# A helical minibinder against an AsnC family regulator

The starting design was a 69-residue minibinder that laid two helices against an AsnC family transcriptional regulator from Micrococcaceae. The structures and binding effects described here are model predictions, and experiments might show something different.

Target sequence: MATSKPTRELDGLDAEILLALVEEPDATTVSLAQRLSVSRNTIQARLQKLNDGVLESFQRRITPRALGYEVTAFMNASIRQGYDKQTMQALSEIPEIMEIFATTGDADLRLTIAATSPEDLYRVNHLILDIPGIVRTSTAVVLREFLGYRTKPLLERIAE

Starting design: FSDEEALAVIRELDRLANIAFQKGDEELAVRAIKLILEVYRKKEQGEFNEEVVERYLRIKEAVEELLRQ

Residues numbered up to 69 below belong to the binder, and higher numbers to the target. Helix 1 ran along a target strand, where N18 hydrogen-bonded to the backbone of T139. Around the turn between the helices, F21, G24, E26 and A29 surrounded Y122 on a target helix. Helix 2 crossed P118 and E119 and reached a target loop at L143 and R144.

Each step made several replacements in the template, the best design so far, and was compared with it.

## The target helix and the flanking loop

Step 1 combined E26K, V30H and E44Q. E26 had rested against Y122, V30 had covered P118 and E119, and E44 had formed a salt bridge with R144. The variant heavily underperformed in silico and could not be placed reliably. Losing a charge pair and crowding a polar ring into the valine's space may both have contributed.

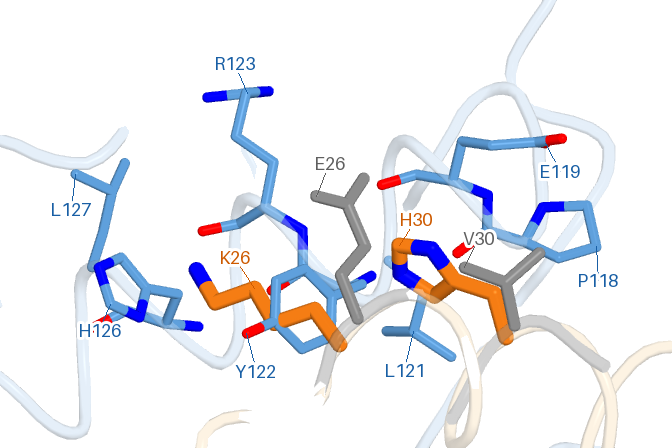
V30H and E26K overlaid on the template's pose near P118, E119 and Y122, with old side chains gray, new ones orange and target residues blue. In every panel, a dashed line is a polar contact in that particular model; the text follows the consensus of the predictions, so the two can differ.

In step 2, F21K replaced the ring that touched Y122, N125 and T139, while Y40I replaced the one against L143 and R144. The pair was predicted to destabilize the complex severely. No dependable binding mode emerged, perhaps because broad aromatic surfaces had gone from both ends of the interface.

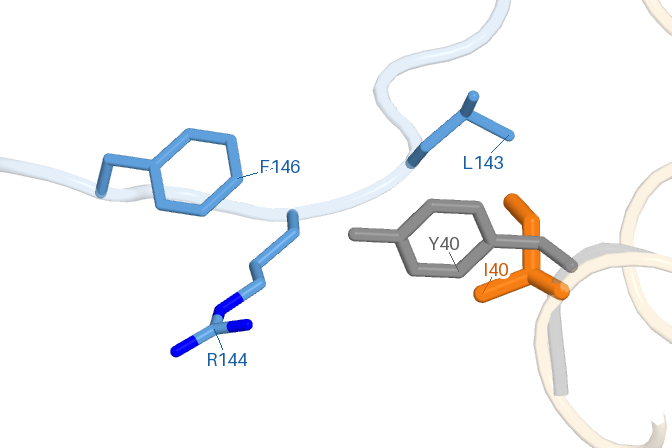
Y40I overlaid on the template's pose beside L143, R144 and F146.

Step 3 introduced A29Q next to Y122, V30I over P118 and E119, and I36H where the isoleucine had grazed L143. This design underperformed by a wide margin in silico. Its position was uncertain, although extra bulk at the closely fitted positions 29 and 30 was a plausible cause.

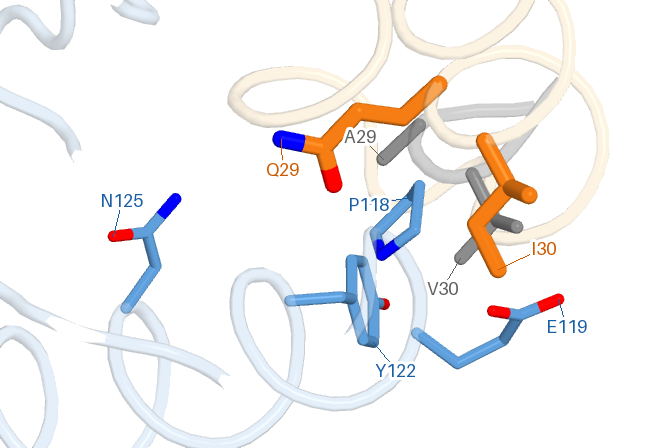
V30I and A29Q near P118, E119, Y122 and N125.

## The strand edge and its neighbors

Step 4 paired N18Q with G24L. N18 had touched S138 as well as bonding to T139, and the backbone of G24 had hydrogen-bonded to Y122. Strong destabilization was predicted. Q18 kept the T139 bond but left S138, L24 only brushed Y122 and H126, and F21 lost T139. Glycine allows backbone angles that other residues resist, so the turn may have shifted.

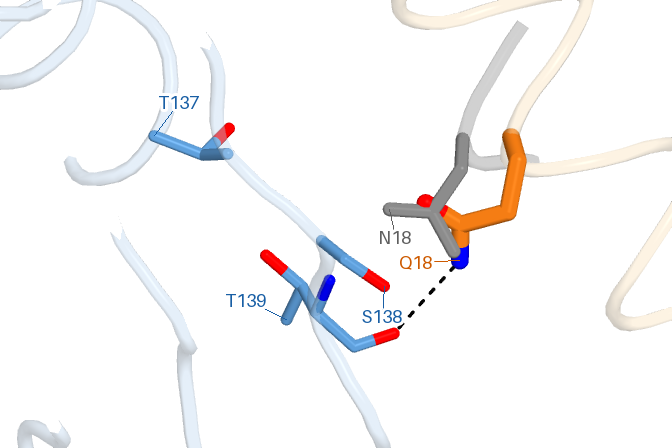
N18Q beside T137, S138 and T139.

Step 5 made I10A at the L143 contact, E26D at Y122, and K34L, where the lysine had lain against P118 and paired with E119. The result greatly underperformed in silico, with no trustworthy placement. Two shortened side chains and a missing charge probably left too little to hold it.

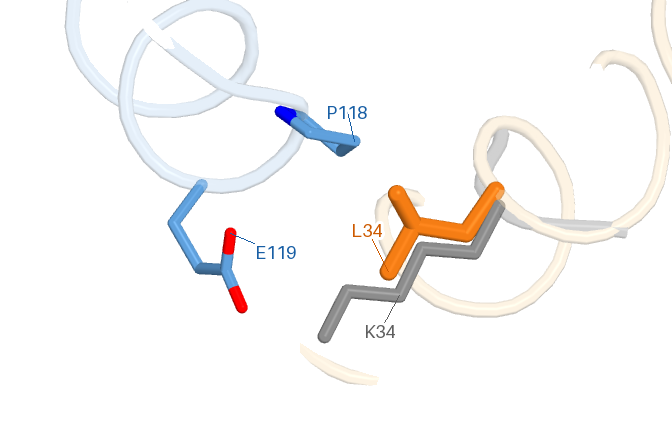
K34L overlaid on the template's pose near P118 and E119.

Step 6 brought D14N, Q22S and K43M. D14 had only skimmed T139, A140 and V141, Q22 had skimmed L129, R136 and T137, and K43 had no lasting partner. The variant outperformed the template in silico and took its place. N14 hydrogen-bonded to the backbone of T139 and V141, while S22 and M43 made no steady contact. An amide can donate a hydrogen bond to a backbone carbonyl, which a charged aspartate cannot. That made D14N the likeliest contributor, though it was not tested alone.

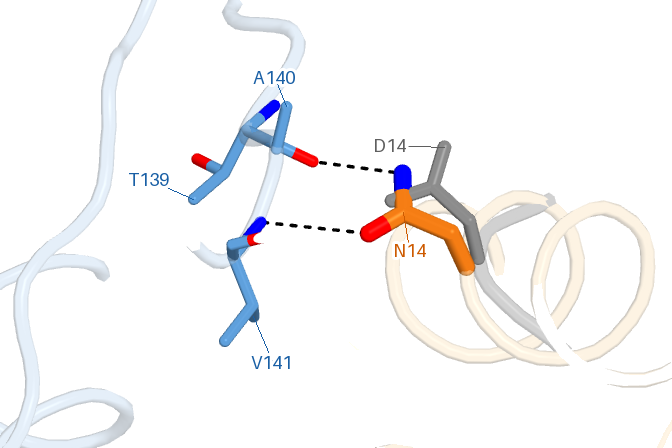
D14N alongside T139, A140 and V141.

## Along the second helix

Step 7 tried V30A and K34R, both at residues facing P118 and E119. Together they were predicted to destabilize the complex greatly. Both kept their partners, salt bridge included, and I33 gained V141 while N18 lost S138. These modest shifts did not explain so large a loss.

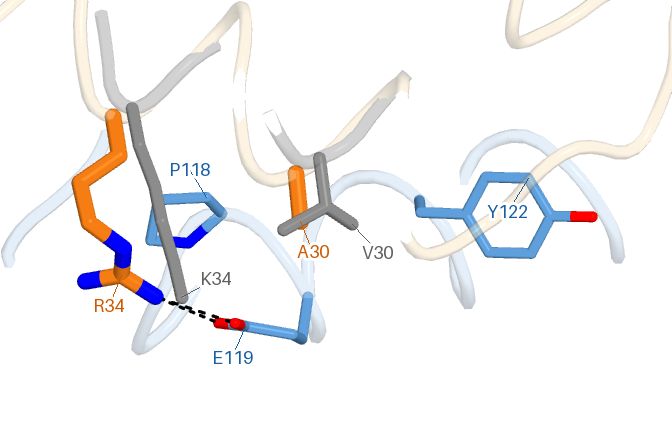
V30A and K34R near P118, E119 and Y122.

In step 8, E26F changed a neighbor of Y122, and E44N changed the partner of R144. The design underperformed in silico. F26 touched both E119 and Y122, but N44 had no lasting contact. Any benefit from the ring was apparently outweighed by the lost salt bridge.

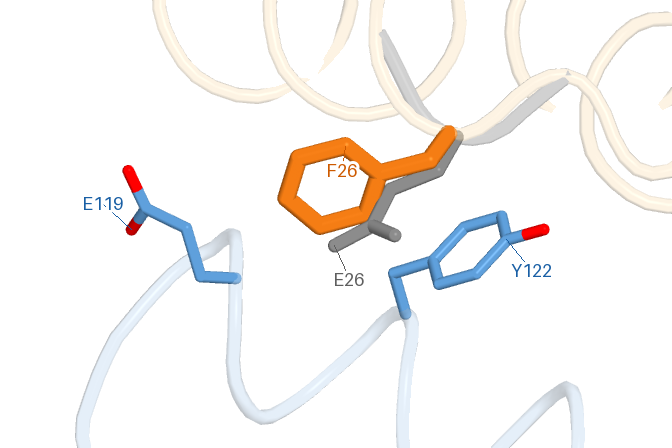
E26F beside E119 and Y122.

Step 9 combined F1M, at a terminus with no steady target contact, and L37Y, where the leucine had just reached P118, V141 and V142. The pair was predicted to stabilize the complex and was carried into the template. Y37 settled against V141 and L143, and I36 now met V141, although N14 lost its bond to that residue. M1 made no lasting contact, so the larger ring probably helped by filling space over the nonpolar patch.

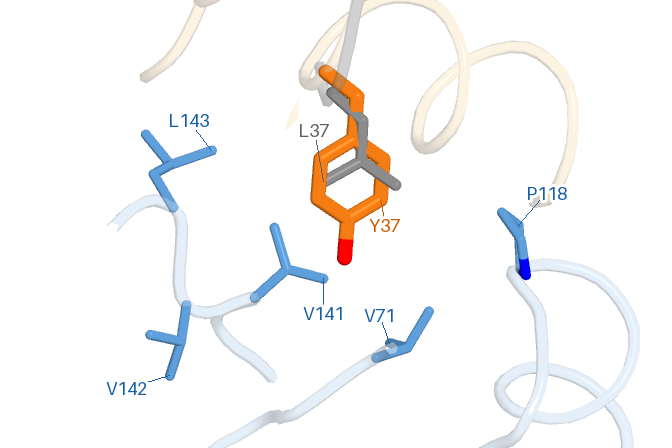
L37Y among V71, P118, V141, V142 and L143.

## The center of the interface

Step 10 applied N14Q and N18K to the two asparagines bonded to T139, and I33R to a residue resting on P118. The variant fell far short of the template in silico and had no reliable binding mode. Longer side chains may have overshot the strand, and arginine brought a charge to a nonpolar contact.

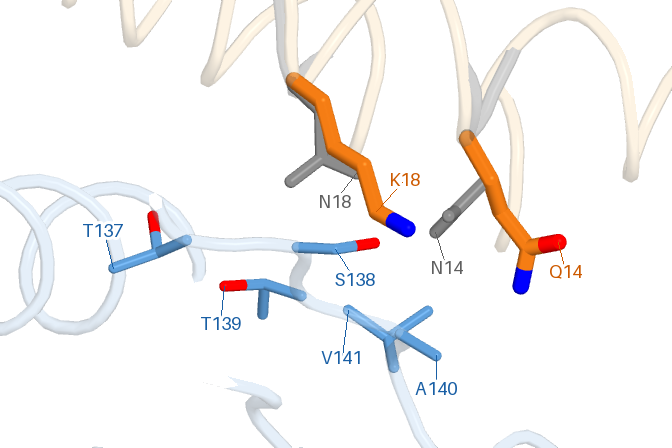
N18K and N14Q overlaid on the template's pose along T137 to V141.

Step 11 reversed an earlier replacement with N14D, at the T139 bond, and added F21Q and A29G at two residues flanking Y122. The prediction was a sharply destabilized complex. D14 lost its hydrogen bond, Q21 touched Y122 and L129 but no longer N125 or T139, and G29 had no steady partner. I36 also left V141. Polar and nonpolar losses probably added up.

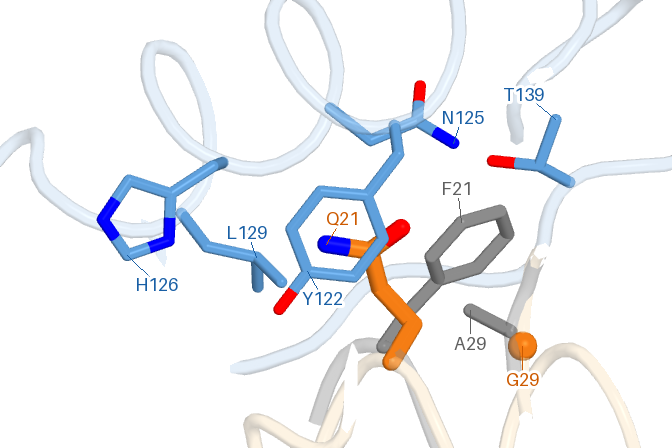
F21Q and A29G near Y122, N125, L129 and T139.

Step 12 made E26M beside Y122, V30N over P118 and E119, and I33L against P118. It underperformed badly in silico, and its pose was unresolved. The proline may have needed a closer nonpolar fit than asparagine and a differently branched leucine could offer.

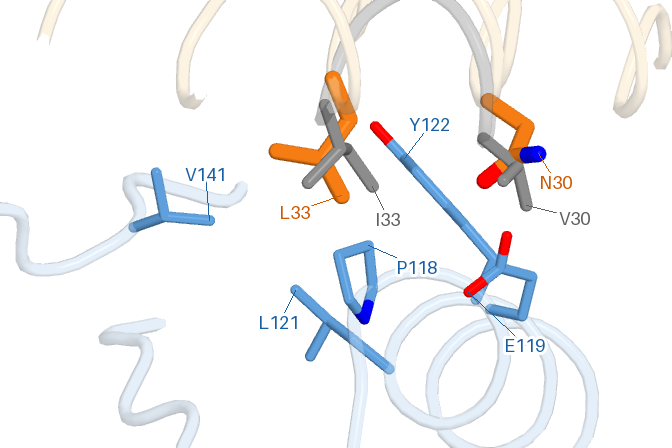
V30N and I33L near P118, E119, L121 and Y122.

Step 13 revisited V30I and K34L, both facing P118 and E119, together with Y40Q at the contact with L143 and R144. A large destabilization was predicted. I30 kept only E119, L34 only P118 and Q40 only L143, while I36 left V141 and Y37 left L143. With the salt bridge also gone, helix 2 seemed to have loosened along its length.

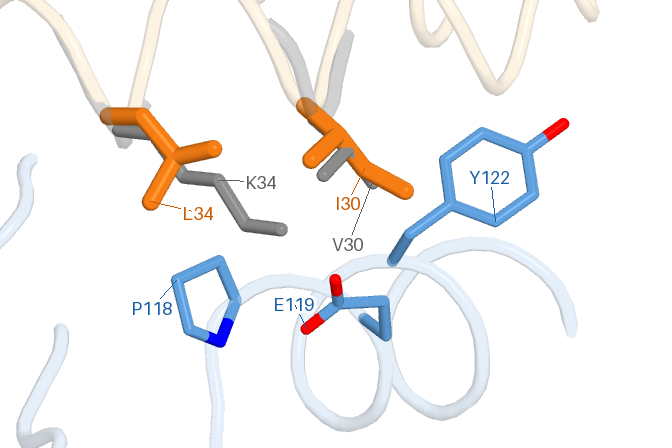
V30I and K34L beside P118, E119 and Y122.

In step 14, F21T and A29I altered two neighbors of Y122, and I36V shortened a contact with V141. This combination markedly underperformed in silico. I29 still met Y122, but T21 merely grazed L129, V36 merely grazed L143, and Y37 lost L143. Added bulk at 29 apparently could not make up for a ring that had spanned helix and strand.

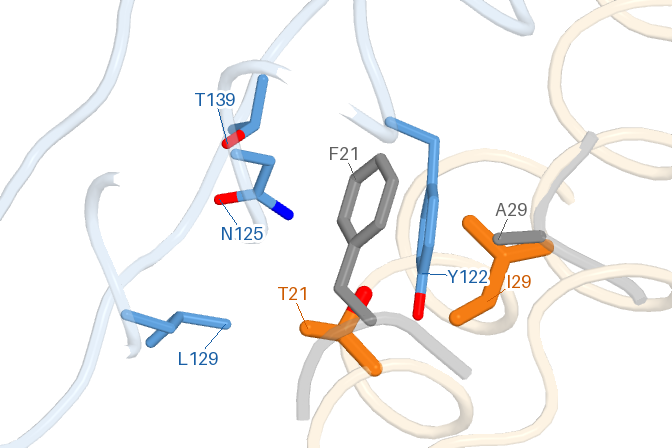
F21T and A29I near Y122, N125, L129 and T139.

Step 15 removed a carbon at the L143 contact with I10V and added one over P118 and E119 with V30L. The complex was predicted to be much less stable. V10 scarcely reached L143, L30 kept both partners, and F21 lost T139. Side-chain length seemed to matter even where the chemistry was conserved.

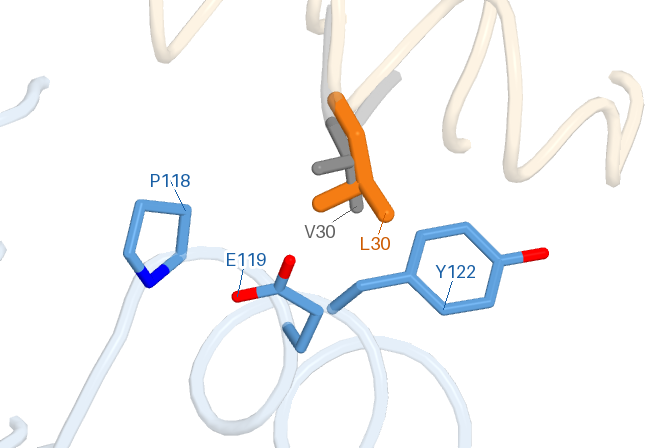
V30L near P118, E119 and Y122.

## The turn and the contacts on either side

Step 16 combined N18L, at S138 and T139, with G24K and D25N in the turn, where G24 had bonded to Y122 and D25 had brushed it. The design underperformed steeply in silico. L18 still touched both strand residues but had no side-chain group for hydrogen bonding. K24 lay against H126, N25 still brushed Y122, and F21 lost T139. The new contact probably could not repay two lost hydrogen bonds.

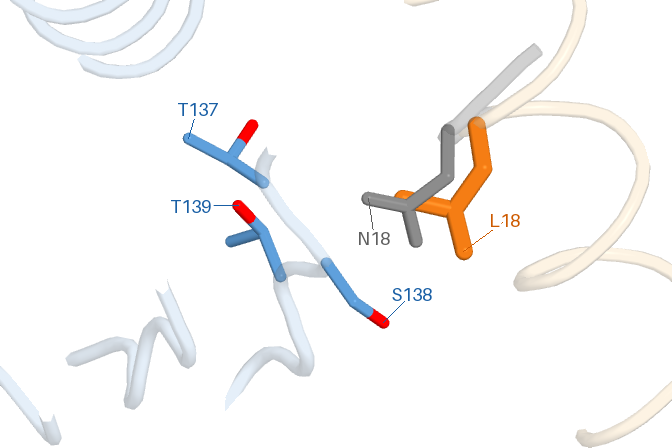
N18L beside T137, S138 and T139.

Step 17 paired S22A, at a faint contact with L129, and Y40W, against L143 and R144. The variant performed about as well as the template in silico and was not adopted. Both residues kept their predecessors' contacts, suggesting that position 40 had room for another large aromatic group.

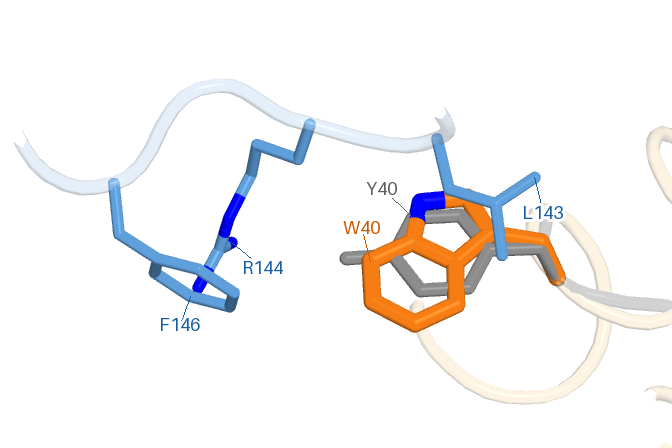
Y40W beside L143, R144 and F146.

Step 18 introduced E26A at Y122, I33F at P118, and Y40F at L143 and R144. These were predicted to destabilize the complex substantially. A26 and F40 kept their partners, but F33 traded P118 for L121 and V141. F21 moved from T139 toward H126 and L129, V30 gained Y122, G24 lost its bond, and Y37 lost L143. The ring at 33 may have wedged the binder into a poorer position.

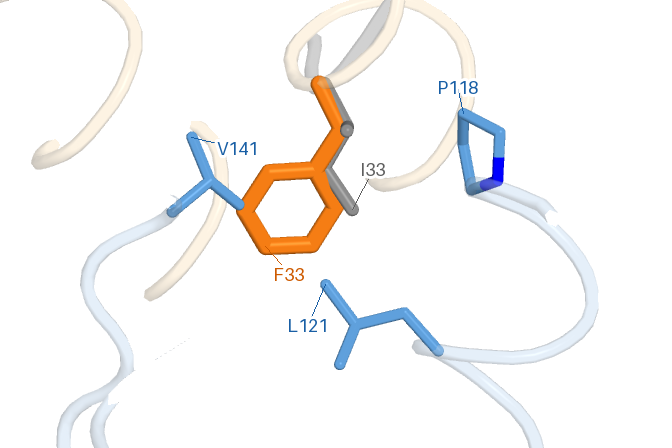
I33F among P118, L121 and V141.

Step 19 made N18G at S138 and T139, G24H at the bond to Y122, and D25E at the light Y122 contact. It greatly underperformed in silico. G18 lost steady contact, H24 bonded to H126 instead, and E25 still brushed Y122, while F21 lost T139 and Y37 lost L143. Besides removing an anchor, glycine may have weakened helix 1.

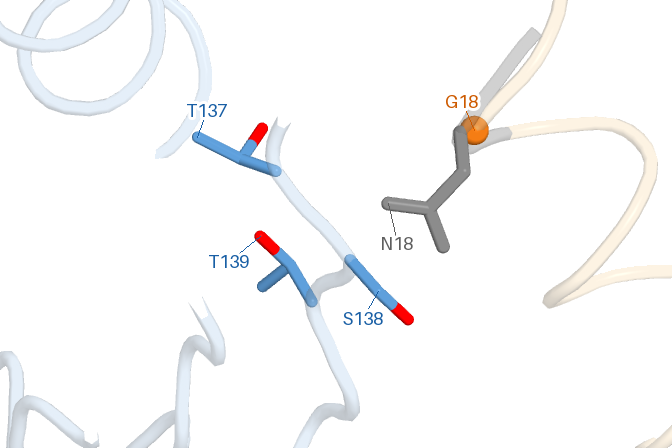
N18G beside T137, S138 and T139.

## What the target asks of a binder

The best design came from step 9 and carried F1M, D14N, Q22S, L37Y and K43M. It far outperformed the starting design in silico, with a confidently modelled interface.

Final design: MSDEEALAVIRELNRLANIAFSKGDEELAVRAIKLIYEVYRKMEQGEFNEEVVERYLRIKEAVEELLRQ

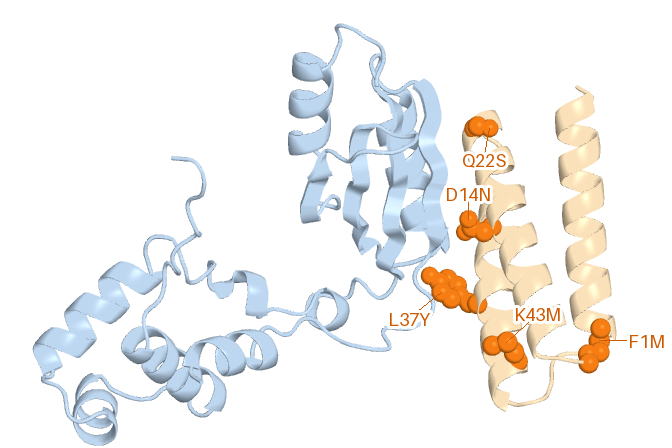
The final complex, with the target pale blue, the binder pale orange and side chains that differ from the start as orange spheres.

Because replacements always came in groups, preferences at single positions remained inferences. The predictions favored short amides at 14 and 18 to bond with the backbone of T139, and F21 to bridge that strand and Y122. Around Y122, they favored glycine at 24 and a small alanine at 29. Near P118, they favored the compact, branched V30 and I33. The V141 and L143 patch suited I10, I36 and the larger Y37, with tyrosine or tryptophan at 40. K34 and E44 supplied complementary charges for E119 and R144.

The predictions argued against removing those charges, giving up the ring at 21, adding a side chain at 24, or resizing the residues over P118. Both predicted gains had come with replacements that turned a marginal contact into a firm one while leaving the established anchors in place.